The target is LolA from Synechococcales, a carrier protein for outer membrane lipoproteins. The site is a largely nonpolar surface of β-strands, bordered by loops that carry polar and charged residues.

Target sequence: MSRALRASLVSLLLGSALALPLSGRAVTQAPFDLSERLETALNQSEGNVAALKSLFTPEQFAGLEERYRLFSSRFPQLNWSVRPGTATSDGRSTMQISVSGRRQQDGLSYSFYANQRLAVTTDSGLITNQEILSDQSVMTTAKESLPISLLIPDSVLTGSRYDVDVVVDKPLGDALLAGGLIALTPEQVLGQESPDIQLQPLGGGGLFKSVQAPFQPGIQTWAALLVHPEGVVSVSKQVRVVDDKRQLQP

The binder is a nanobody, with this starting sequence: QVQLQESGGGLVQAGGSLRLSCAASGRTDSLAIVGWFRQAPGKEREFVATIIRIGDITYYTDSVKGRFTISRDNAKNTVYLQMNSLKPDDTAVYYCAAGVKVSPFLFSRSAYDYWGQGTQVTVSS

Predicted starting complex, target first:
Amino acid sequence: MSRALRASLVSLLLGSALALPLSGRAVTQAPFDLSERLETALNQSEGNVAALKSLFTPEQFAGLEERYRLFSSRFPQLNWSVRPGTATSDGRSTMQISVSGRRQQDGLSYSFYANQRLAVTTDSGLITNQEILSDQSVMTTAKESLPISLLIPDSVLTGSRYDVDVVVDKPLGDALLAGGLIALTPEQVLGQESPDIQLQPLGGGGLFKSVQAPFQPGIQTWAALLVHPEGVVSVSKQVRVVDDKRQLQP
Amino acid sequence: QVQLQESGGGLVQAGGSLRLSCAASGRTDSLAIVGWFRQAPGKEREFVATIIRIGDITYYTDSVKGRFTISRDNAKNTVYLQMNSLKPDDTAVYYCAAGVKVSPFLFSRSAYDYWGQGTQVTVSS
């Protein structure tokens, strides 16, 4: 049952429906009330999902209860923050969702931080559609902060080349660094599995990879593991692959 | 597929030294990480030290840092734990553990696939 020790490297909320144009509607920010209600529901005790469920249609809530309960059981001291964001160019409201957590097990301290920009459509105060516009997470077992810069774009055009860079911001001196980077399958993302990442020594203070985006729109998710004498860092990052320049800055 | 055998335990006076050995046999080329845990009577098994094959990167729990040194002899498929300045609180059964991949949970027992039988270390005052 070691799954209880593994933090999810995957988005906590999934959206898949296409947005429709919104004519004559306010488009500047998500309703303040919805963000506040979602934050309150997310911060309630483990296993009490009634408030969270009440914010979504059944279709949009599918699978979220299981993921939320599993994640909450892994990190008994979570702190969720939800704030209204800037509307998308196609008029959808957004929310900025972040979570931090700590866990002590076997004499170890694990720290987790994730953030997500979520586009939503609402009807009568319920979320009827959602799309994850950006998502990233960091988990560390370091006793001290190990500063990392995650230089990976939120969105790229189909077929384009882009950089996937994970940089340790602390001078290494004589310390050795090892790491690895892998693209996750959709099954790995949904299953919240720790990927099998092949490690190699790193002489340049990070992971640096140039990749070509798929030729079809979709999602690429990257997972990285960095191993340093001061700690281990695991990161995940979503990249949206889009076929329209206007979608690069939703 | 991998067997681990610890040796080198025993009785030692406080301030003394011991070197533990963990000899690996079987499909040892599949191992990415080898470490040591210990269990004192009435306590949970706890992390002591680990070494990652790639780059020989090492980690230590705070209570042993500066006193214990983990090292690897690749030619002998053996990992050592040199324990100096031993204290009575170091008294425990020491277990060698090995894993086929490196996990962000590398300080946890769950990150290790293979375990030895343990060797007793007793530090007298």
């Amino acid at each position: 049952m070691s799954r209880a020790l593994r933090a999810s490297l995957v988005s906590l909320l999934l959206g898949s429906a296409l947005a429709l144009p919104l004519s004559g509607r306010a488009v500047t920010q998500a309703p303040f009330d919805l963000s506040e209600r979602l934050e309150t529901a997310l911060n309630q005790s483990e296993g009490n999902v009634a408030a969270l469920k009440s914010l979504f249609t059944p279709e949009q809530f599918a699978g979220l209860e299981e993921r939320y309960r599993l994640f909450s059981s892994r990190f008994p001291q979570l702190n969720w923050s939800v704030r209204p964001g800037t509307a998308t160019s196609d008029g959808r409201s957004t929310m900025q969702i972040s979570v931090s957590g700590r866990r002590q097990q076997d004499g170890l301290s694990y720290s987790f931080y994730a953030n997500q920009r979520l586009a939503v459509t609402t009807d009568s105060g319920l979320i009827t559609n959602q799309e994850i516009l950006s998502d990233q997470s960091v988990m560390t077992t370091a006793k001290e902060s190990l500063p990392i810069s995650l230089l990976i774009p939120d969105s790229v055009l189909t077929g384009s080349r882009y950089d996937v860079d994970v940089v340790v911001d602390k001078p290494l001196g004589d310390a050795l660094l090892a790491g690895g980077l892998i693209a996750l399958t959709p099954e790995q993302v949904l299953g919240q599995e720790s990927p099998d990442i092949q490690l190699q020594p790193l002489g340049g203070g990070g992971l640096f990879k140039s990749v070509q985006a798929p030729f079809q729109p979709g999602i690429q998710t990257w997972a990285a593991l960095l191993v340093h004498p001061e700690g281990v860092v695991s990161v995940s990052k979503q990249v949206r692959v889009v076929d329209d320049k206007r979608q690069l800055q939703p | 597929q991998v067997q681990l055998q610890e040796s080198g335990g025993g009785l030692v006076q406080a301030g003394g030294s011991l070197r533990l050995s963990c000899a690996a046999s079987g499909r040892t080329d599949s191992l990415a990480i080898v470490g040591w845990f210990r269990q004192a009577p009435g306590k949970e098994r706890e992390f002591v030290a680990t070494i990652i094959r790639i780059g020989d990167i090492t980690y230590y729990t705070d209570s042993v840092k500066g006193r214990f040194t983990i090292s690897r002899d690749n030619a002998k498929n053996t990992v050592y734990l040199q324990m100096n300045s031993l204290k009575p609180d170091d008294t425990a059964v020491y277990y060698c553990a090995a894993g086929v991949k490196v996990s962000p949970f590398l300080f946890s027992r769950s990150a290790y696939d293979y375990w030895g039988q343990g060797t007793q270390v007793t530090v007298s005052s």

Residues are numbered sequentially along each chain, without an antibody numbering scheme. All structures and outcomes here reflect a computed picture of the interface, not laboratory measurement. Each design is made from, and compared with, the best so far, called the working design.

## Phe105Tyr

Phe105, in the binder's CDR3 loop, rests against target Tyr110 and Met139. Replacing it with tyrosine is predicted to be tolerated, without clear gain, and is not kept. The ring retains both partners and also reaches target Leu5, so the added hydroxyl seems to matter little here.

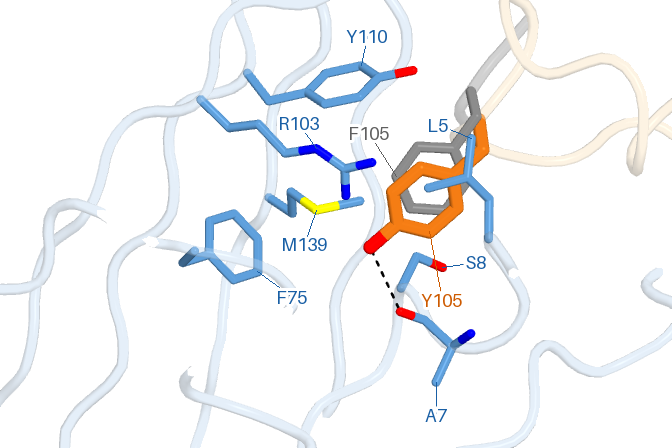
Phe105Tyr, with the old side chain gray, the new one orange, and target residues including Leu5, Tyr110 and Met139 blue. Here and below, any dashes link polar atoms that lie close in one sampled model; some don't hold up in repeat predictions, and the text doesn't count them.

## Pro104Arg/Phe105Leu

Binder Pro104 lies on target Met139, Leu225 and Ser234, beside Phe105 on Tyr110 and Met139. Changing them to arginine and leucine is predicted to be severely damaging. No reliable pose emerges. A long, charged side chain may fit poorly where compact proline sat, but losing the aromatic ring could also contribute.

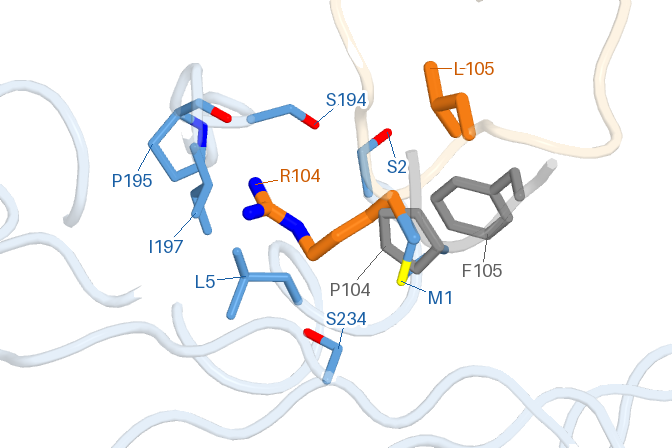
Pro104Arg/Phe105Leu, shown with target Leu5, Ser194, Pro195 and Ser234.

## Ile52Arg/Ser103Tyr

Ile52 in CDR2 touches target Val227, while binder Ser103 has no steady partner. This pair of replacements is computed to be highly unfavorable, and the starting sequence remains the working design. The binder cannot be placed with confidence, so charge against valine and crowding at position 103 are only possible causes.

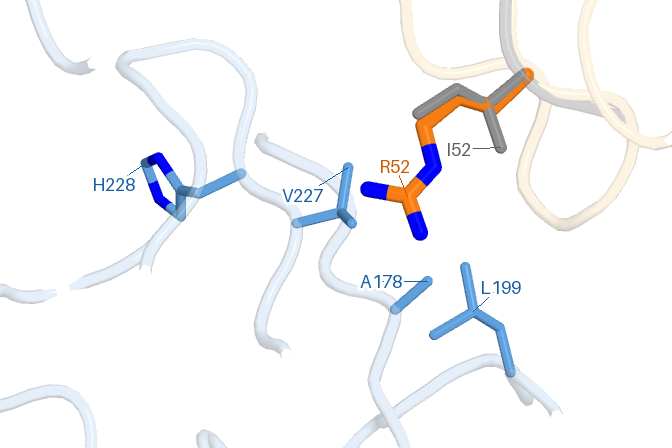
Ile52Arg laid onto the earlier design's pose, with target Ala178, Leu199, Val227 and His228.

## Leu106Phe

Binder Leu106 contacts target Val232. Phenylalanine in its place is predicted to improve binding and enters the working design. The ring keeps Val232 and extends to target Leu108 and Thr141, probably covering strand surface that leucine cannot span. Nearby, binder Lys101 gains contact with target Ser194, and binder Phe107 with target Gln105.

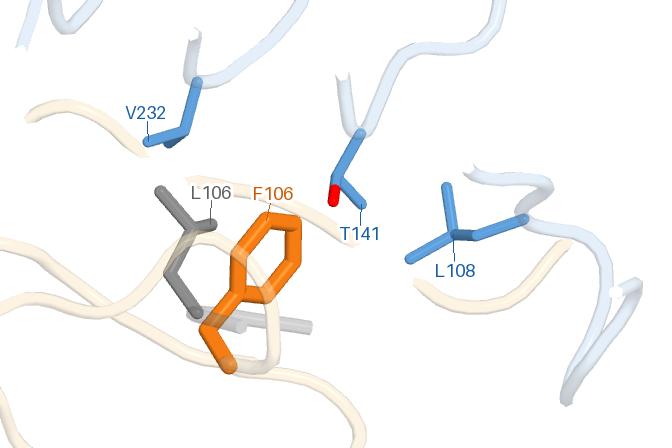
Leu106Phe beside target Leu108, Thr141 and Val232.

## Tyr59Ser/Phe107Leu

Tyr59 in CDR2 hydrogen-bonds to the target backbone at His228 and Gly231 and leans on Val232. Binder Phe107 covers target Gln105, Leu108, Tyr110 and Thr141. Shrinking both is predicted to destabilize the complex greatly, and neither replacement is kept. The binder shifts, with Ser59 bonding to the backbone of target Pro229 and Leu107 retaining only Leu108. Lost aromatic packing at either position is a likely cause.

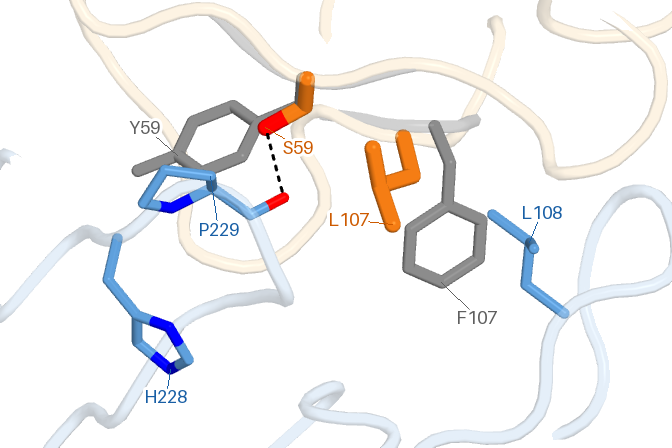
Tyr59Ser/Phe107Leu, with the earlier binder laid onto this design's pose near target Leu108, His228 and Pro229.

## Lys101Ile

Binder Lys101 runs along target Ser194, Pro195 and Asp196, hydrogen-bonding to the Ser194 backbone. Isoleucine here is predicted to impair binding sharply, so lysine stays. Only the Asp196 contact survives, and binder Pro104 and Phe106 also lose interactions. This polar, acidic loop appears to suit a long, positive side chain better than a branched hydrocarbon.

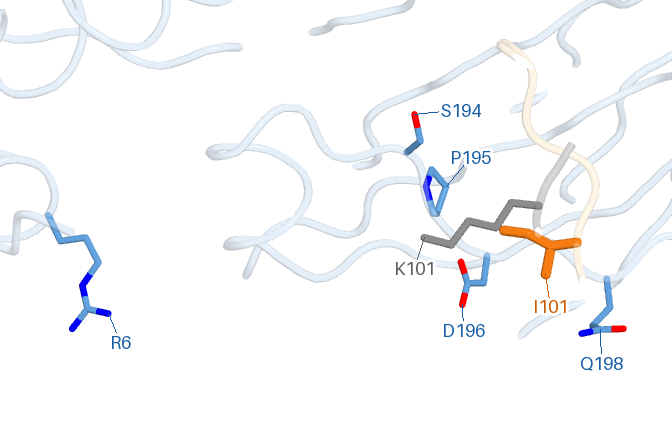
Lys101Ile with target Ser194, Pro195 and Asp196.

## Ser103Asn/Ser110Arg

Binder Ser103 only grazes target Ala7 and Val232, as binder Ser110 does Leu5 and Arg6. The double replacement is computed to be unfavorable and is dropped. Arg110 finds no lasting partner. Asn103 hydrogen-bonds to target Asp196 and the Ser194 backbone, while binder Lys101 loses its hold on Ser194 and Pro195. The new bonds may simply displace existing interactions.

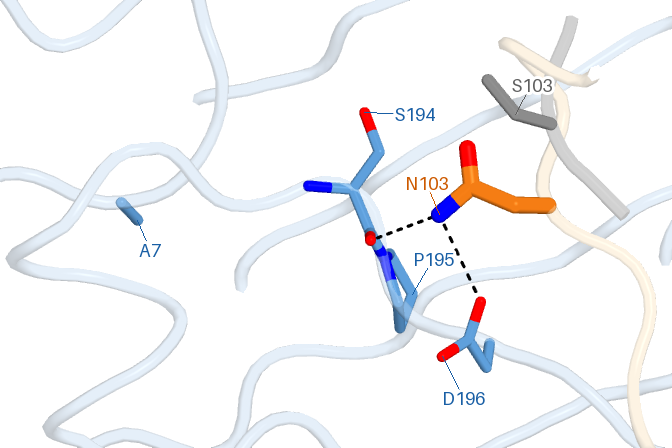
Ser103Asn with target Ala7, Ser194, Pro195 and Asp196.

## Tyr59Ile/Phe107Val

Branched aliphatic residues replace binder Tyr59, which bonds to the target backbone at His228 and Gly231, and binder Phe107, which lies across the strands around Leu108. The design is predicted to destabilize the complex and is set aside. Ile59 makes only glancing contact, and Val107 keeps target Gln105, Leu108 and Tyr110 but loses Thr141. Nonpolar character alone seems insufficient at one or both positions.

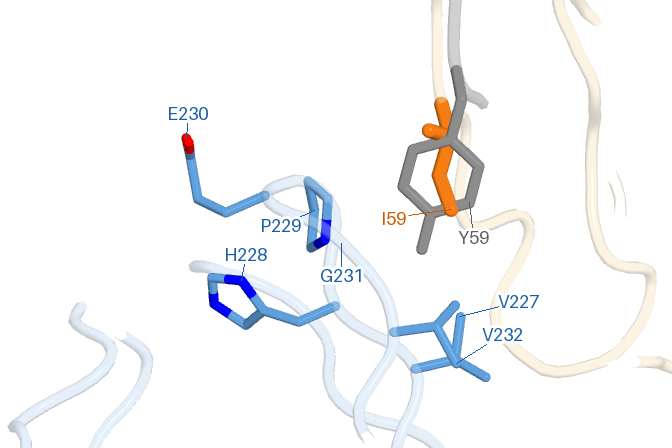
Tyr59Ile beside the target segment from Val227 to Val232.

## Val102Leu

Binder Val102 sits against target Leu199 and Leu225. Leucine, one carbon larger, is predicted to be very damaging, so valine remains. The partners are unchanged, but binder Lys101 loses packing and the Pro104 backbone loses its hydrogen bond to target Thr141. The extra bulk plausibly pushes the neighboring CDR3 residues out of place.

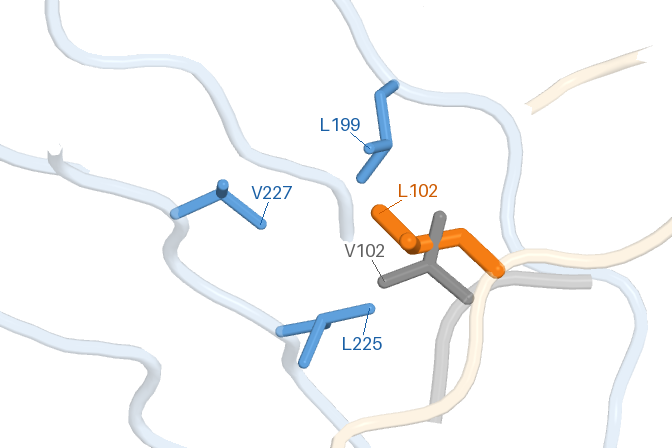
Val102Leu with target Leu199, Leu225 and Val227.

## Ile52Val/Ser110Asp

Binder Ile52 meets target Val227, and binder Ser110 brushes target Leu5 and Arg6. Together, valine and aspartate are predicted to be advantageous, and both join the working design. Val52 still reaches Val227, while Asp110 lies against target Arg3. A negative charge may suit this basic N-terminal stretch, although no salt bridge appears and neither replacement is tested alone.

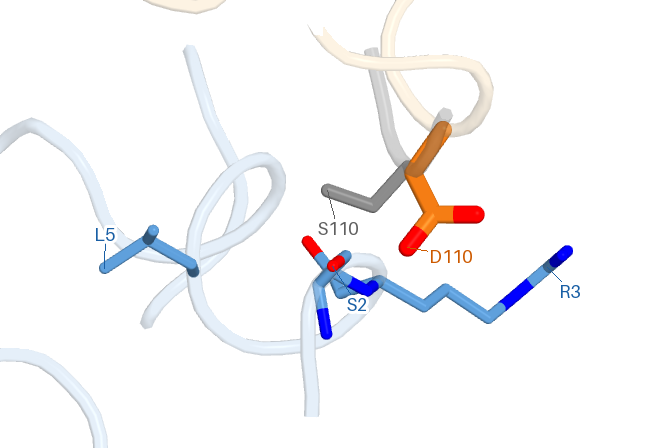
Ser110Asp with target Ser2, Arg3 and Leu5.

## Tyr59Trp/Ser103Ala

Tryptophan replaces binder Tyr59, the partner of target His228, Gly231 and Val232, and alanine replaces binder Ser103, which skims Val232. The result is computed to be strongly unfavorable and is not retained. Ala103 behaves much like serine. Trp59 spreads over the target loop and bonds to the His228 and Pro229 backbone, but binder Val52, Ile54 and Pro104 lose contacts. The larger ring may gain its place at their expense.

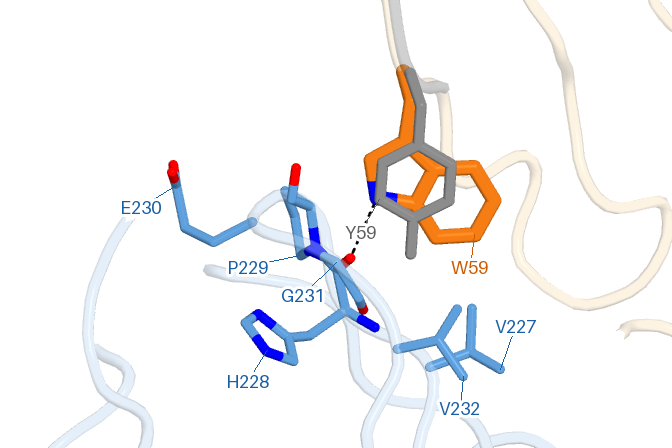
Tyr59Trp beside target residues Val227 through Val232.

## Ser103Arg/Ala111Phe

Binder Ser103 lightly touches target Val232, and binder Ala111 has no persistent contact. Enlarging both is predicted to impair binding severely, leaving the working design unchanged. Without a dependable pose, contacts cannot explain the result. A residue that touches little may still have little room to grow.

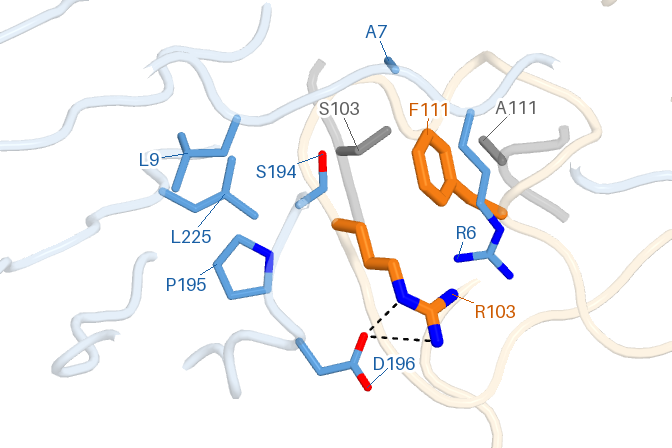
Ser103Arg/Ala111Phe with target Arg6, Ala7, Asp196 and Leu225.

## Ile54Val

Ile54 in CDR2 nestles among target Ala178, Leu199, Gln200 and Pro201. Valine is computed to be about neutral, and isoleucine stays. The shorter side chain keeps all these partners, which suggests that the extra methyl group is dispensable.

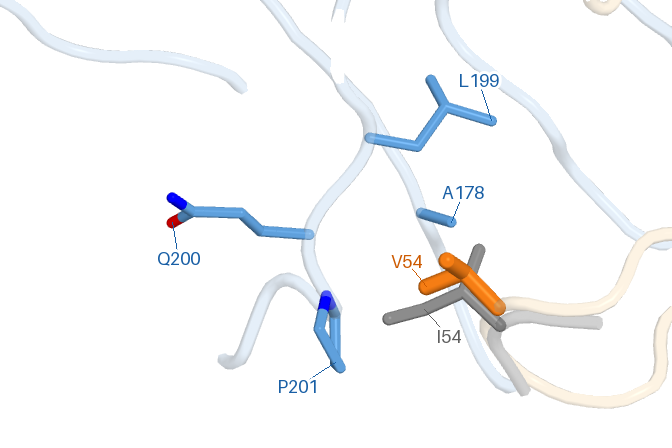
Ile54Val with target Ala178, Leu199, Gln200 and Pro201.

## Ile54Met/Phe105Trp

Methionine replaces binder Ile54 in that same patch, and tryptophan replaces binder Phe105, now against target Leu5, Tyr110 and Met139. The pair is predicted to destabilize the complex markedly and is discarded. Met54 loses target Ala178, and Trp105 trades target Leu5 for Leu9. Binder Pro104 loses its bond to target Thr141, and Phe106 leaves target Leu108, so the bigger ring may unseat CDR3, though methionine could share responsibility.

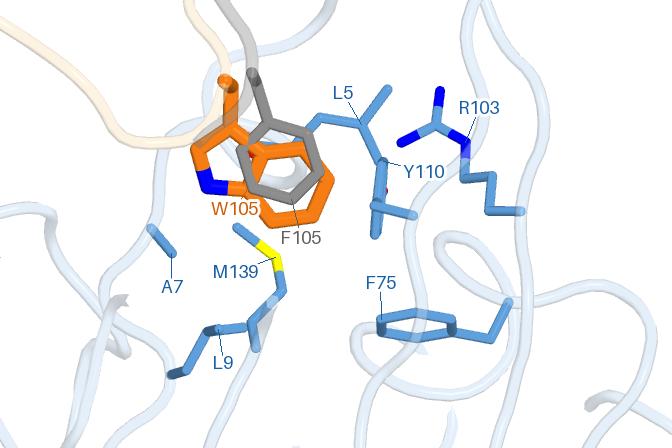
Phe105Trp with target Leu5, Leu9, Tyr110 and Met139.

## Phe105Tyr/Arg109Pro

Binder Phe105, on target Leu5, Tyr110 and Met139, becomes tyrosine, while binder Arg109, without a steady target partner, becomes proline. The combination is predicted to stabilize the complex and becomes the working design. Tyr105 lies against target Arg103 and Tyr110. In the binder's framework, Phe47 gains target Leu108, and Asp62 forms a backbone hydrogen bond with target Asp106. Pro109 has no steady contact itself but may shape the loop, since tyrosine alone is neutral in the starting sequence.

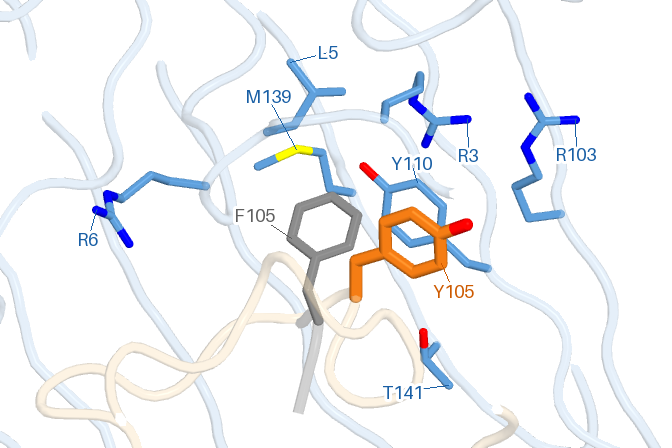
Phe105Tyr with target Arg103, Tyr110 and Met139.

## Tyr105Phe/Asp113Glu

Binder Tyr105, against target Arg103 and Tyr110, reverts to phenylalanine, and binder Asp113, which has no regular target contact, becomes glutamate. This design is computed to be unfavorable and is not adopted. Phe105 keeps Tyr110 but exchanges target Arg103 for Ala7 and Met139, while Glu113 remains unengaged. Tyrosine may therefore help in this background, although an indirect cost of glutamate cannot be excluded.

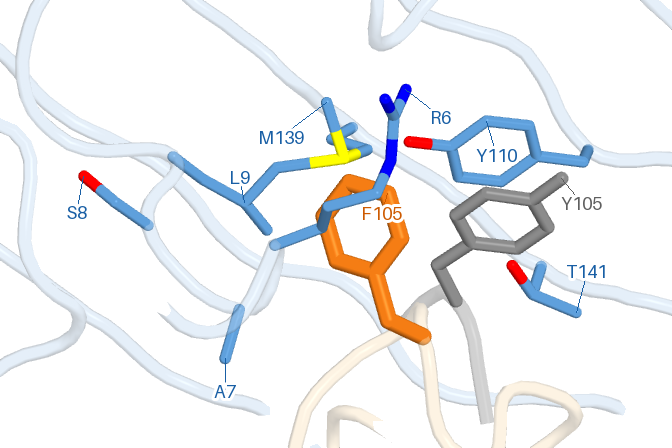
Tyr105Phe with target Ala7, Tyr110 and Met139.

## What the target favors

The best design overall carries Ile52Val/Phe105Tyr/Leu106Phe/Arg109Pro/Ser110Asp. It is predicted to improve binding greatly over the start, with a confidently modelled interface.

Final sequence: QVQLQESGGGLVQAGGSLRLSCAASGRTDSLAIVGWFRQAPGKEREFVATIVRIGDITYYTDSVKGRFTISRDNAKNTVYLQMNSLKPDDTAVYYCAAGVKVSPYFFSPDAYDYWGQGTQVTVSS

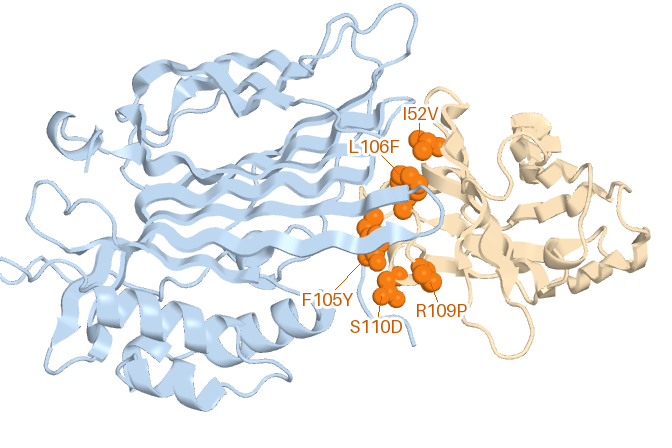
The whole final complex, with the target pale blue, the binder pale orange, and side chains that differ from the start as orange spheres.

The predictions favor a CDR3 that lays aromatic rings at positions 105 to 107 across the target strands around Leu108, Tyr110, Thr141 and Val232, with Phe106 the one gain shown in isolation. Beside these rings, they favor compact Val102 and Pro104, a small serine at 103, and Lys101 reaching the target's Ser194 loop. In CDR2, they favor Tyr59 for its ring and its bond to the target backbone, with valine or isoleucine at 52 and 54. Binder Val52, Tyr105, Pro109 and Asp110 are supported as gains only in pairs.

The predictions argue against extra bulk at binder position 102 and a branched hydrocarbon at 101. Paired replacements also caution against tryptophan at 59 or 105, arginine at 52 or 104, large residues at 103, and removing the rings at 59 and 107. At this site, a side chain's new contacts tend to be favored only when its neighbors keep theirs.